# Designing a minibinder against sporulation protein YqfC

The target is sporulation protein YqfC from Eubacteriales.

Target sequence: MESIGRSLDIPQDTFGGCAHIELRGNREAIVDGCCGVLEYCDDAIALNTGRLTVRFRGCDLTILSMQNGQAVIKGMISSLEYGN

Starting binder: NAFDEFKAFLKNFSIDELKDLGIEVPKSVQLFLIQNFNFASDKKLKAIFKEIKEKRASGEPPVHVSGVLSDEEAKILVELVEKLENQ

Predicted structure:
Amino acid sequence: MESIGRSLDIPQDTFGGCAHIELRGNREAIVDGCCGVLEYCDDAIALNTGRLTVRFRGCDLTILSMQNGQAVIKGMISSLEYGN
Amino acid sequence: NAFDEFKAFLKNFSIDELKDLGIEVPKSVQLFLIQNFNFASDKKLKAIFKEIKEKRASGEPPVHVSGVLSDEEAKILVELVEKLENQ
Repeated sequence: MESIGRSLDIPQDTFGGCAHIELRGNREAIVDGCCGVLEYCDDAIALNTGRLTVRFRGCDLTILSMQNGQAVIKGMISSLEYGN
Repeated sequence: NAFDEFKAFLKNFSIDELKDLGIEVPKSVQLFLIQNFNFASDKKLKAIFKEIKEKRASGEPPVHVSGVLSDEEAKILVELVEKLENQ
């Protein structure tokens, strides 16, 4: 049985896993594994998730909550970009 | 106890809790709060809470809170402490 779903070169369990991102349509995102916020504007939210920056672009973007490493974002999400 | 509520508020950021306290904060202040306090130690939070209370009593803004704050950002933190103390 092949573990094709794990495409990363670095095992997730070695560093405590990777961020989990749930998108509910284009109006809500739930990000687990957040350890910081790098940008917070009406049209952009950038989250530090440890290994990757996760950047949301859109309009009316709002952080509804941030606790225990979970960020809940609401607004009109037009794109999602990963970076280092 | 106001410090415990201050700590919980900063460690568990919620826009609805800001609204429930009647505190309006722009996104730049929300970012400052999250960036600097969401993961801060108890010791750091106690020092910040004490500084805010001392500066509120003297009328001076707490410009040393985890870096340089604008007068508006400092006023909002002072308002937060006041509202939590009076609950």

All structures here, and every gain or loss in binding, come from computation and have not been checked by experiment.

## 1. S14N+Q35N

What does S14N+Q35N do to the starting binder?

It is expected to help binding. In the binder's third helix, N35 keeps the hydrogen bond Q35 makes to the backbone of target V37 and also rests against that residue, so the shorter amide may fit more snugly. Loop position 14 only grazes target L64 and S65, before and after. Neither change is tested alone. This variant becomes the parent sequence, the design on which further changes are made.

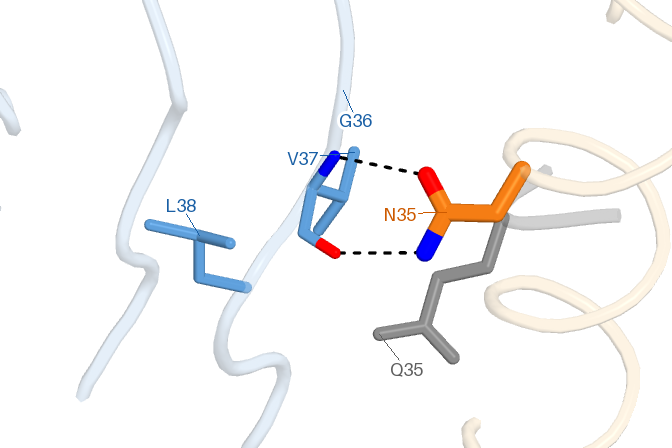
Q35N beside target G36, V37 and L38, with the old side chain gray, the new one orange and target residues blue. Only one of the repeated predictions is pictured each time, with dashes for its possible hydrogen bonds; a bond that most other predictions lack is treated as absent in the text.

## 2. L31A+L45S+V68A

How does L31A+L45S+V68A compare with the parent sequence?

This variant is expected to help greatly. Binder A31, in helix 3, touches target V37 and Y40 just as leucine does. Positions 45, in helix 4, and 68, in a loop, have no lasting contact with the target. The contacts therefore do not explain the gain. All three changes carry forward into the new parent sequence.

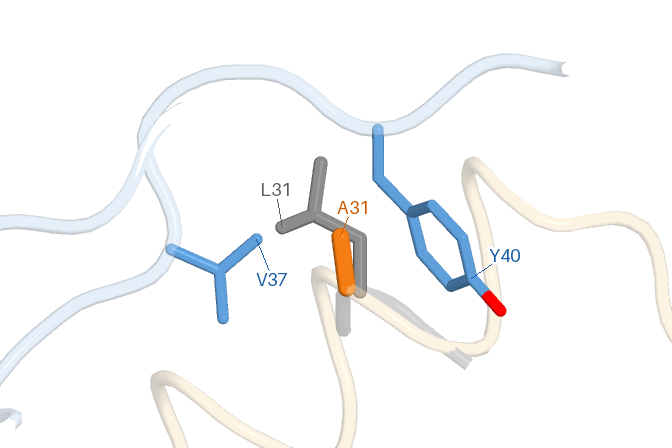
L31A next to target V37 and Y40.

## 3. F13Y+I34P+F39L

What follows from F13Y+I34P+F39L?

The combination is expected to hurt badly, and the binder can no longer be placed reliably. In the parent sequence, loop residue F13 lies against target I63, S65 and M66. In helix 3, I34 meets target V37, I63 and M66, while F39 covers target C34, C35, G36 and M66. Proline lacks the backbone NH that a helix needs, making I34P a plausible culprit, though the hydroxyl added at 13 may matter too.

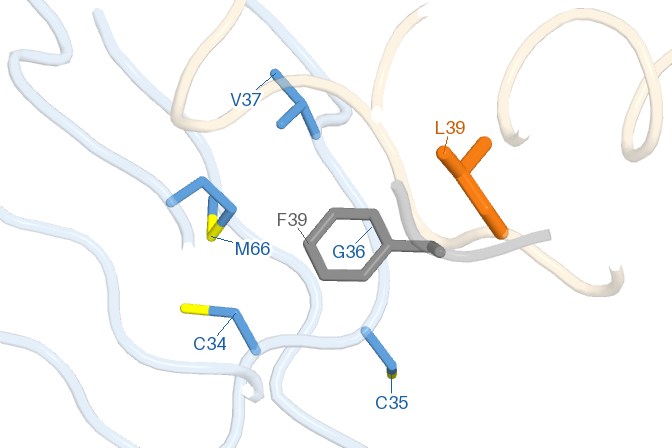
F39L, overlaid on the parent sequence's pose, with target C34 to V37 and M66.

## 4. F13V+N35D+F39M

How does the binder fare with F13V+N35D+F39M?

These changes are expected to hurt severely, leaving no trustworthy binding arrangement. Valine may be too short to cover the target surface under F13. Aspartate cannot donate a side-chain hydrogen bond as asparagine can, which could cost the link to the backbone of target V37. Methionine also trades a flat ring for a flexible chain.

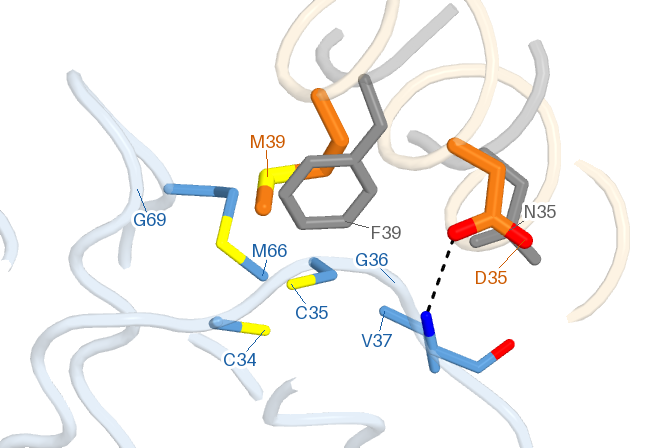
F39M and N35D near target C34 to V37, M66 and G69.

## 5. I15E+K27Y+A31I

What is the effect of I15E+K27Y+A31I?

It is expected to hurt a great deal, and the complex becomes uncertain. Binder I15, in helix 2, normally rests on target L64 and shares a backbone hydrogen bond with it. Glutamate puts a charge at that greasy contact. K27, in helix 3, forms a salt bridge with target D42, hydrogen-bonds to the backbone of target L61 and lies along target Y40 and C41. Tyrosine cannot supply its positive charge. Either loss, or the bulkier residue at 31, could be responsible.

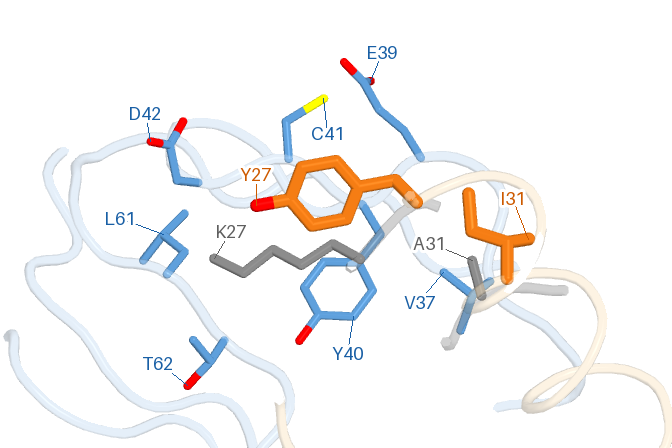
K27Y and A31I among target V37, E39 to D42, L61 and T62.

## 6. A31I+N38I

What happens with A31I+N38I, both in helix 3?

The pair is expected to hurt substantially. Binder I38 still touches target M66 but cannot make asparagine's hydrogen bond to its backbone. I31 reaches target L38 and E39 as well as V37 and Y40, while binder N35 loses its close fit against V37. The missing hydrogen bond and crowding by the branched isoleucine are both possible causes. Touching more of the target need not improve a design.

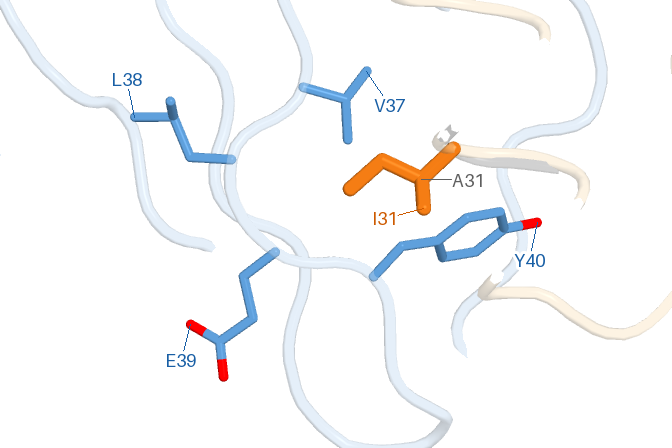
A31I beside target V37 to Y40.

## 7. K11M+F39L

Where does K11M+F39L leave predicted binding?

It is expected to make little difference, so the parent sequence stays. Binder L39 covers the same target residues as F39, which suggests this patch needs hydrophobic cover more than an aromatic ring. It also points to the other changes as the trouble in variant 3. Position 11, in helix 1, only brushes target M66 and Q67 with either side chain.

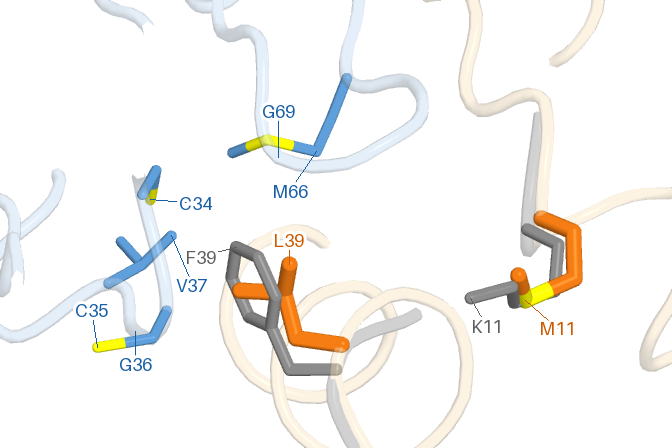
F39L and K11M with target C34 to V37, M66 and G69.

## 8. F13I+K27F

What comes of F13I+K27F?

This variant is expected to hurt heavily, and its position on the target is unresolved. Both new residues are hydrophobic, but isoleucine lacks the broad face of binder F13, and phenylalanine cannot reproduce the bonds from K27 to target D42 and L61. Their separate costs are unknown.

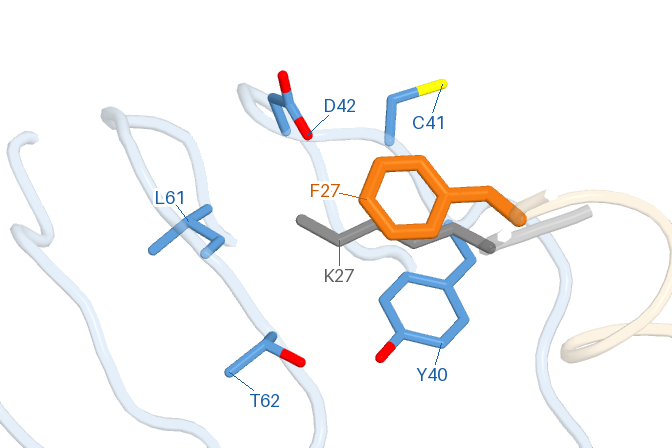
K27F near target Y40 to D42, L61 and T62.

## 9. K11E+F13W+I34Y

How does the interface respond to K11E+F13W+I34Y?

The changes are expected to hurt markedly. Binder W13 only skims target S65, M66 and Q67, losing the contact with target I63 and the backbone hydrogen bond to M66. Binder N12 also leaves target Q67, and binder N38 lets go of M66. Y34 keeps isoleucine's partners, and E11 remains peripheral. The larger rings may prop this part of the interface open.

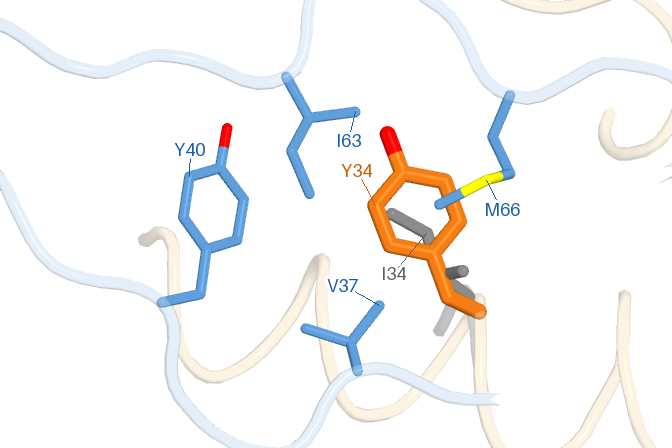
I34Y with target V37, Y40, I63 and M66.

## 10. F13L+K27A+F39A

What does shrinking side chains with F13L+K27A+F39A do?

It is expected to hurt sharply, with no dependable model of the complex. Alanine at 27 cannot pair with target D42, alanine at 39 offers little cover for the patch around target C35, and leucine replaces the ring beside target I63. Several contact sites probably weaken at once.

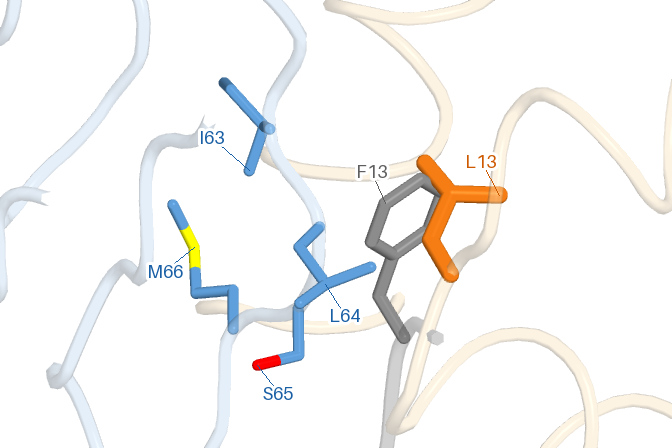
F13L alongside target I63 to M66.

## 11. N12D+Q30R

How does N12D+Q30R affect the design?

These changes are expected to hurt considerably. In the binder's loop, D12 makes a hydrogen bond to target Q67, which N12 simply rests against. However, neighboring F13 loses its contacts with target I63 and S65 and its backbone bond to target M66. In helix 3, R30 still touches target Y40 but lacks the hydrogen bond Q30 makes to it. The new bond apparently cannot repay these losses.

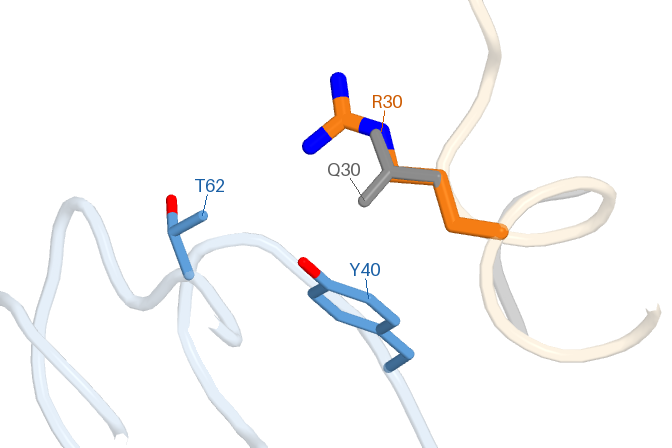
Q30R beside target Y40 and T62.

## 12. K11S+N14H+F39L

What results from K11S+N14H+F39L?

The variant is expected to leave binding about the same, and is not carried forward. Binder H14 settles more firmly on target L64 and S65, but F13 loses touch with target I63, so the effects may cancel. S11 stays at the fringe, and L39 again preserves phenylalanine's contacts.

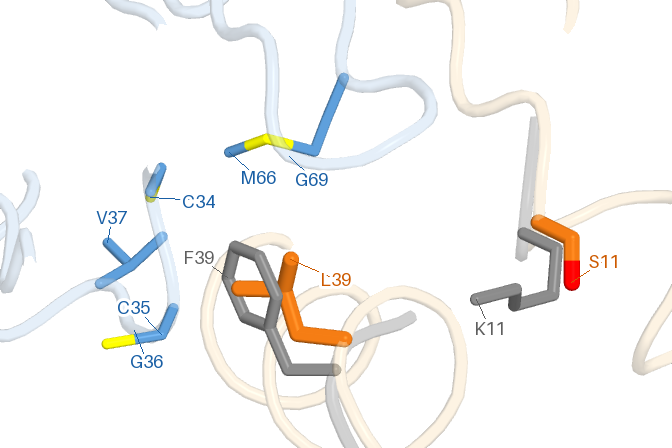
F39L and K11S near target C34 to V37, M66 and G69.

## 13. F13V+K27L

What is the outcome of F13V+K27L?

It is expected to hurt greatly, and no convincing bound arrangement emerges. Leucine can mimic the hydrocarbon stem of binder K27, but not the charged tip that engages target D42. Valine again removes the ring at 13, so the loss cannot be assigned to lysine alone.

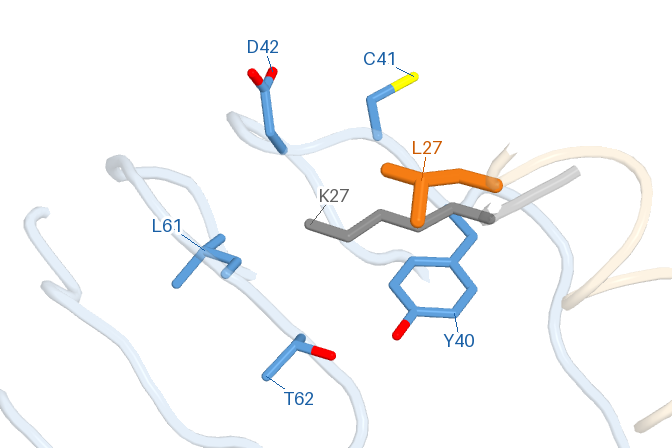
K27L with target Y40 to D42, L61 and T62.

## 14. A31T+N35K+F39Y

How does A31T+N35K+F39Y, all in helix 3, perform?

The set is expected to hurt badly, leaving the binder's placement in doubt. Threonine, like isoleucine, branches next to the backbone, which may suit this helical site poorly. Lysine replaces the compact amide at target V37 with a long, charged chain, and tyrosine brings a hydroxyl to the mostly nonpolar patch around target C35. Any of these could contribute.

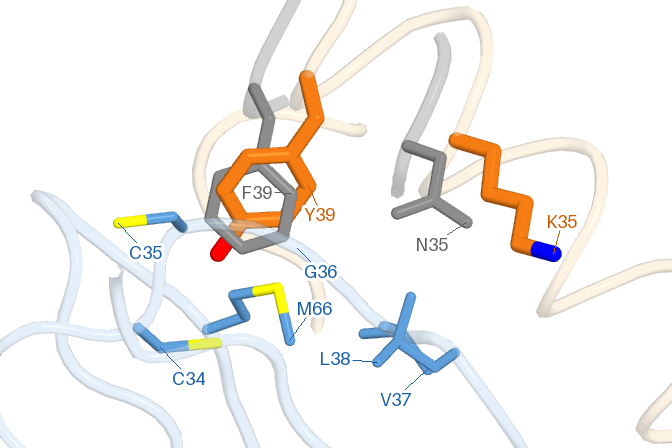
F39Y and N35K beside target C34 to L38 and M66.

## 15. I15E+K27A+S41E

What does I15E+K27A+S41E mean for binding?

It is expected to hurt severely, and the modelled complex is unreliable. The variant gives up the hydrophobic side chain at target L64 and the salt bridge to target D42, this time leaving binder F13 and A31 unchanged. Binder S41, in a loop, has no stable target contact, so the other changes are likelier causes.

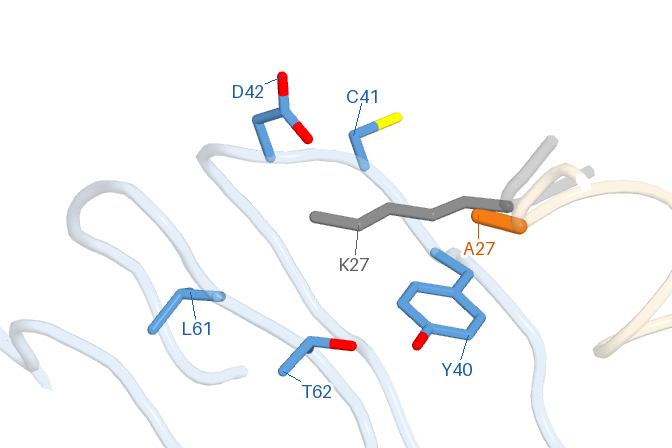
K27A near target Y40 to D42, L61 and T62.

## 16. A31L+N35Q

What happens when A31L+N35Q restores two starting residues?

The pair is expected to have little effect, and the parent sequence is kept. Binder L31 touches target V37 and Y40, and Q35 keeps the hydrogen bond to the V37 backbone, though binder I34 loses contact with target I63 and M66. Leucine's tolerance argues against a simple size limit at 31. It also suggests that the earlier gains may owe something to S14N, L45S or V68A.

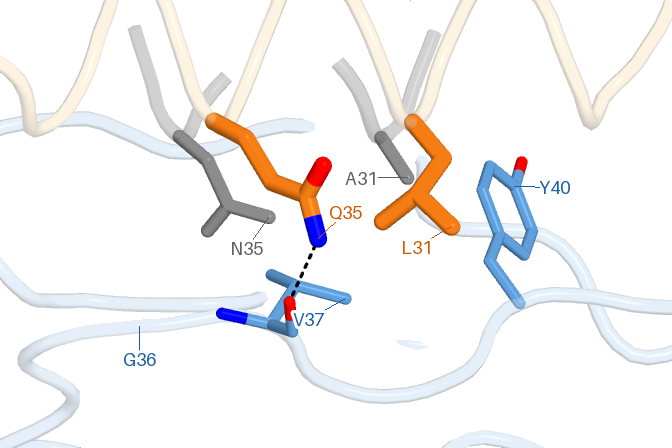
A31L and N35Q with target G36, V37 and Y40.

## What YqfC wants from a binder

The best design is variant 2, which carries S14N+L31A+Q35N+L45S+V68A. It has a confidently modelled interface and is predicted to bind far better than the starting binder.

Final sequence: NAFDEFKAFLKNFNIDELKDLGIEVPKSVQAFLINNFNFASDKKSKAIFKEIKEKRASGEPPVHVSGALSDEEAKILVELVEKLENQ

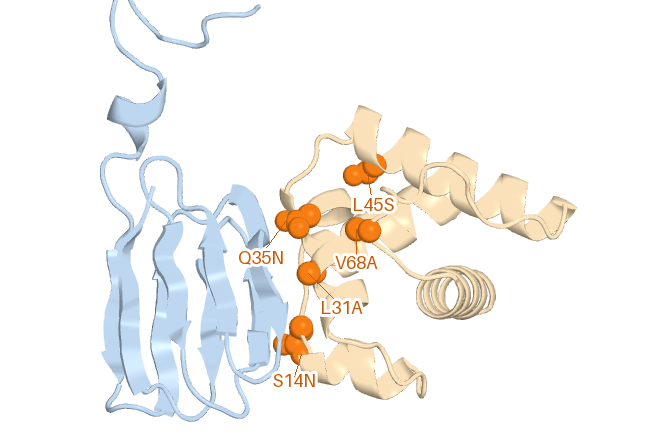
The final complex, with the target pale blue, the binder pale orange and side chains that differ from the start as orange spheres.

The predictions favor hydrophobic contact with the target's strands, supported by hydrogen bonds to their backbone. On the binder, that means F13 against target I63, S65 and M66, I15 against target L64, I34 against target V37, I63 and M66, and phenylalanine or leucine at 39 over target C34 to G36. Alanine or leucine suits position 31. The favored polar residues are K27 for target D42 and L61, Q30 for target Y40, asparagine or glutamine at 35 for the target V37 backbone, and N38 for the target M66 backbone. Binder positions 11 and 14 appear more forgiving.

The predictions disfavor replacing F13 or K27, putting charges at 12, 15, 30 or 35, isoleucine or threonine at 31, proline or tyrosine at 34, isoleucine at 38, and alanine, methionine or tyrosine at 39. Each of these appears only alongside other changes, so its individual cost remains an inference.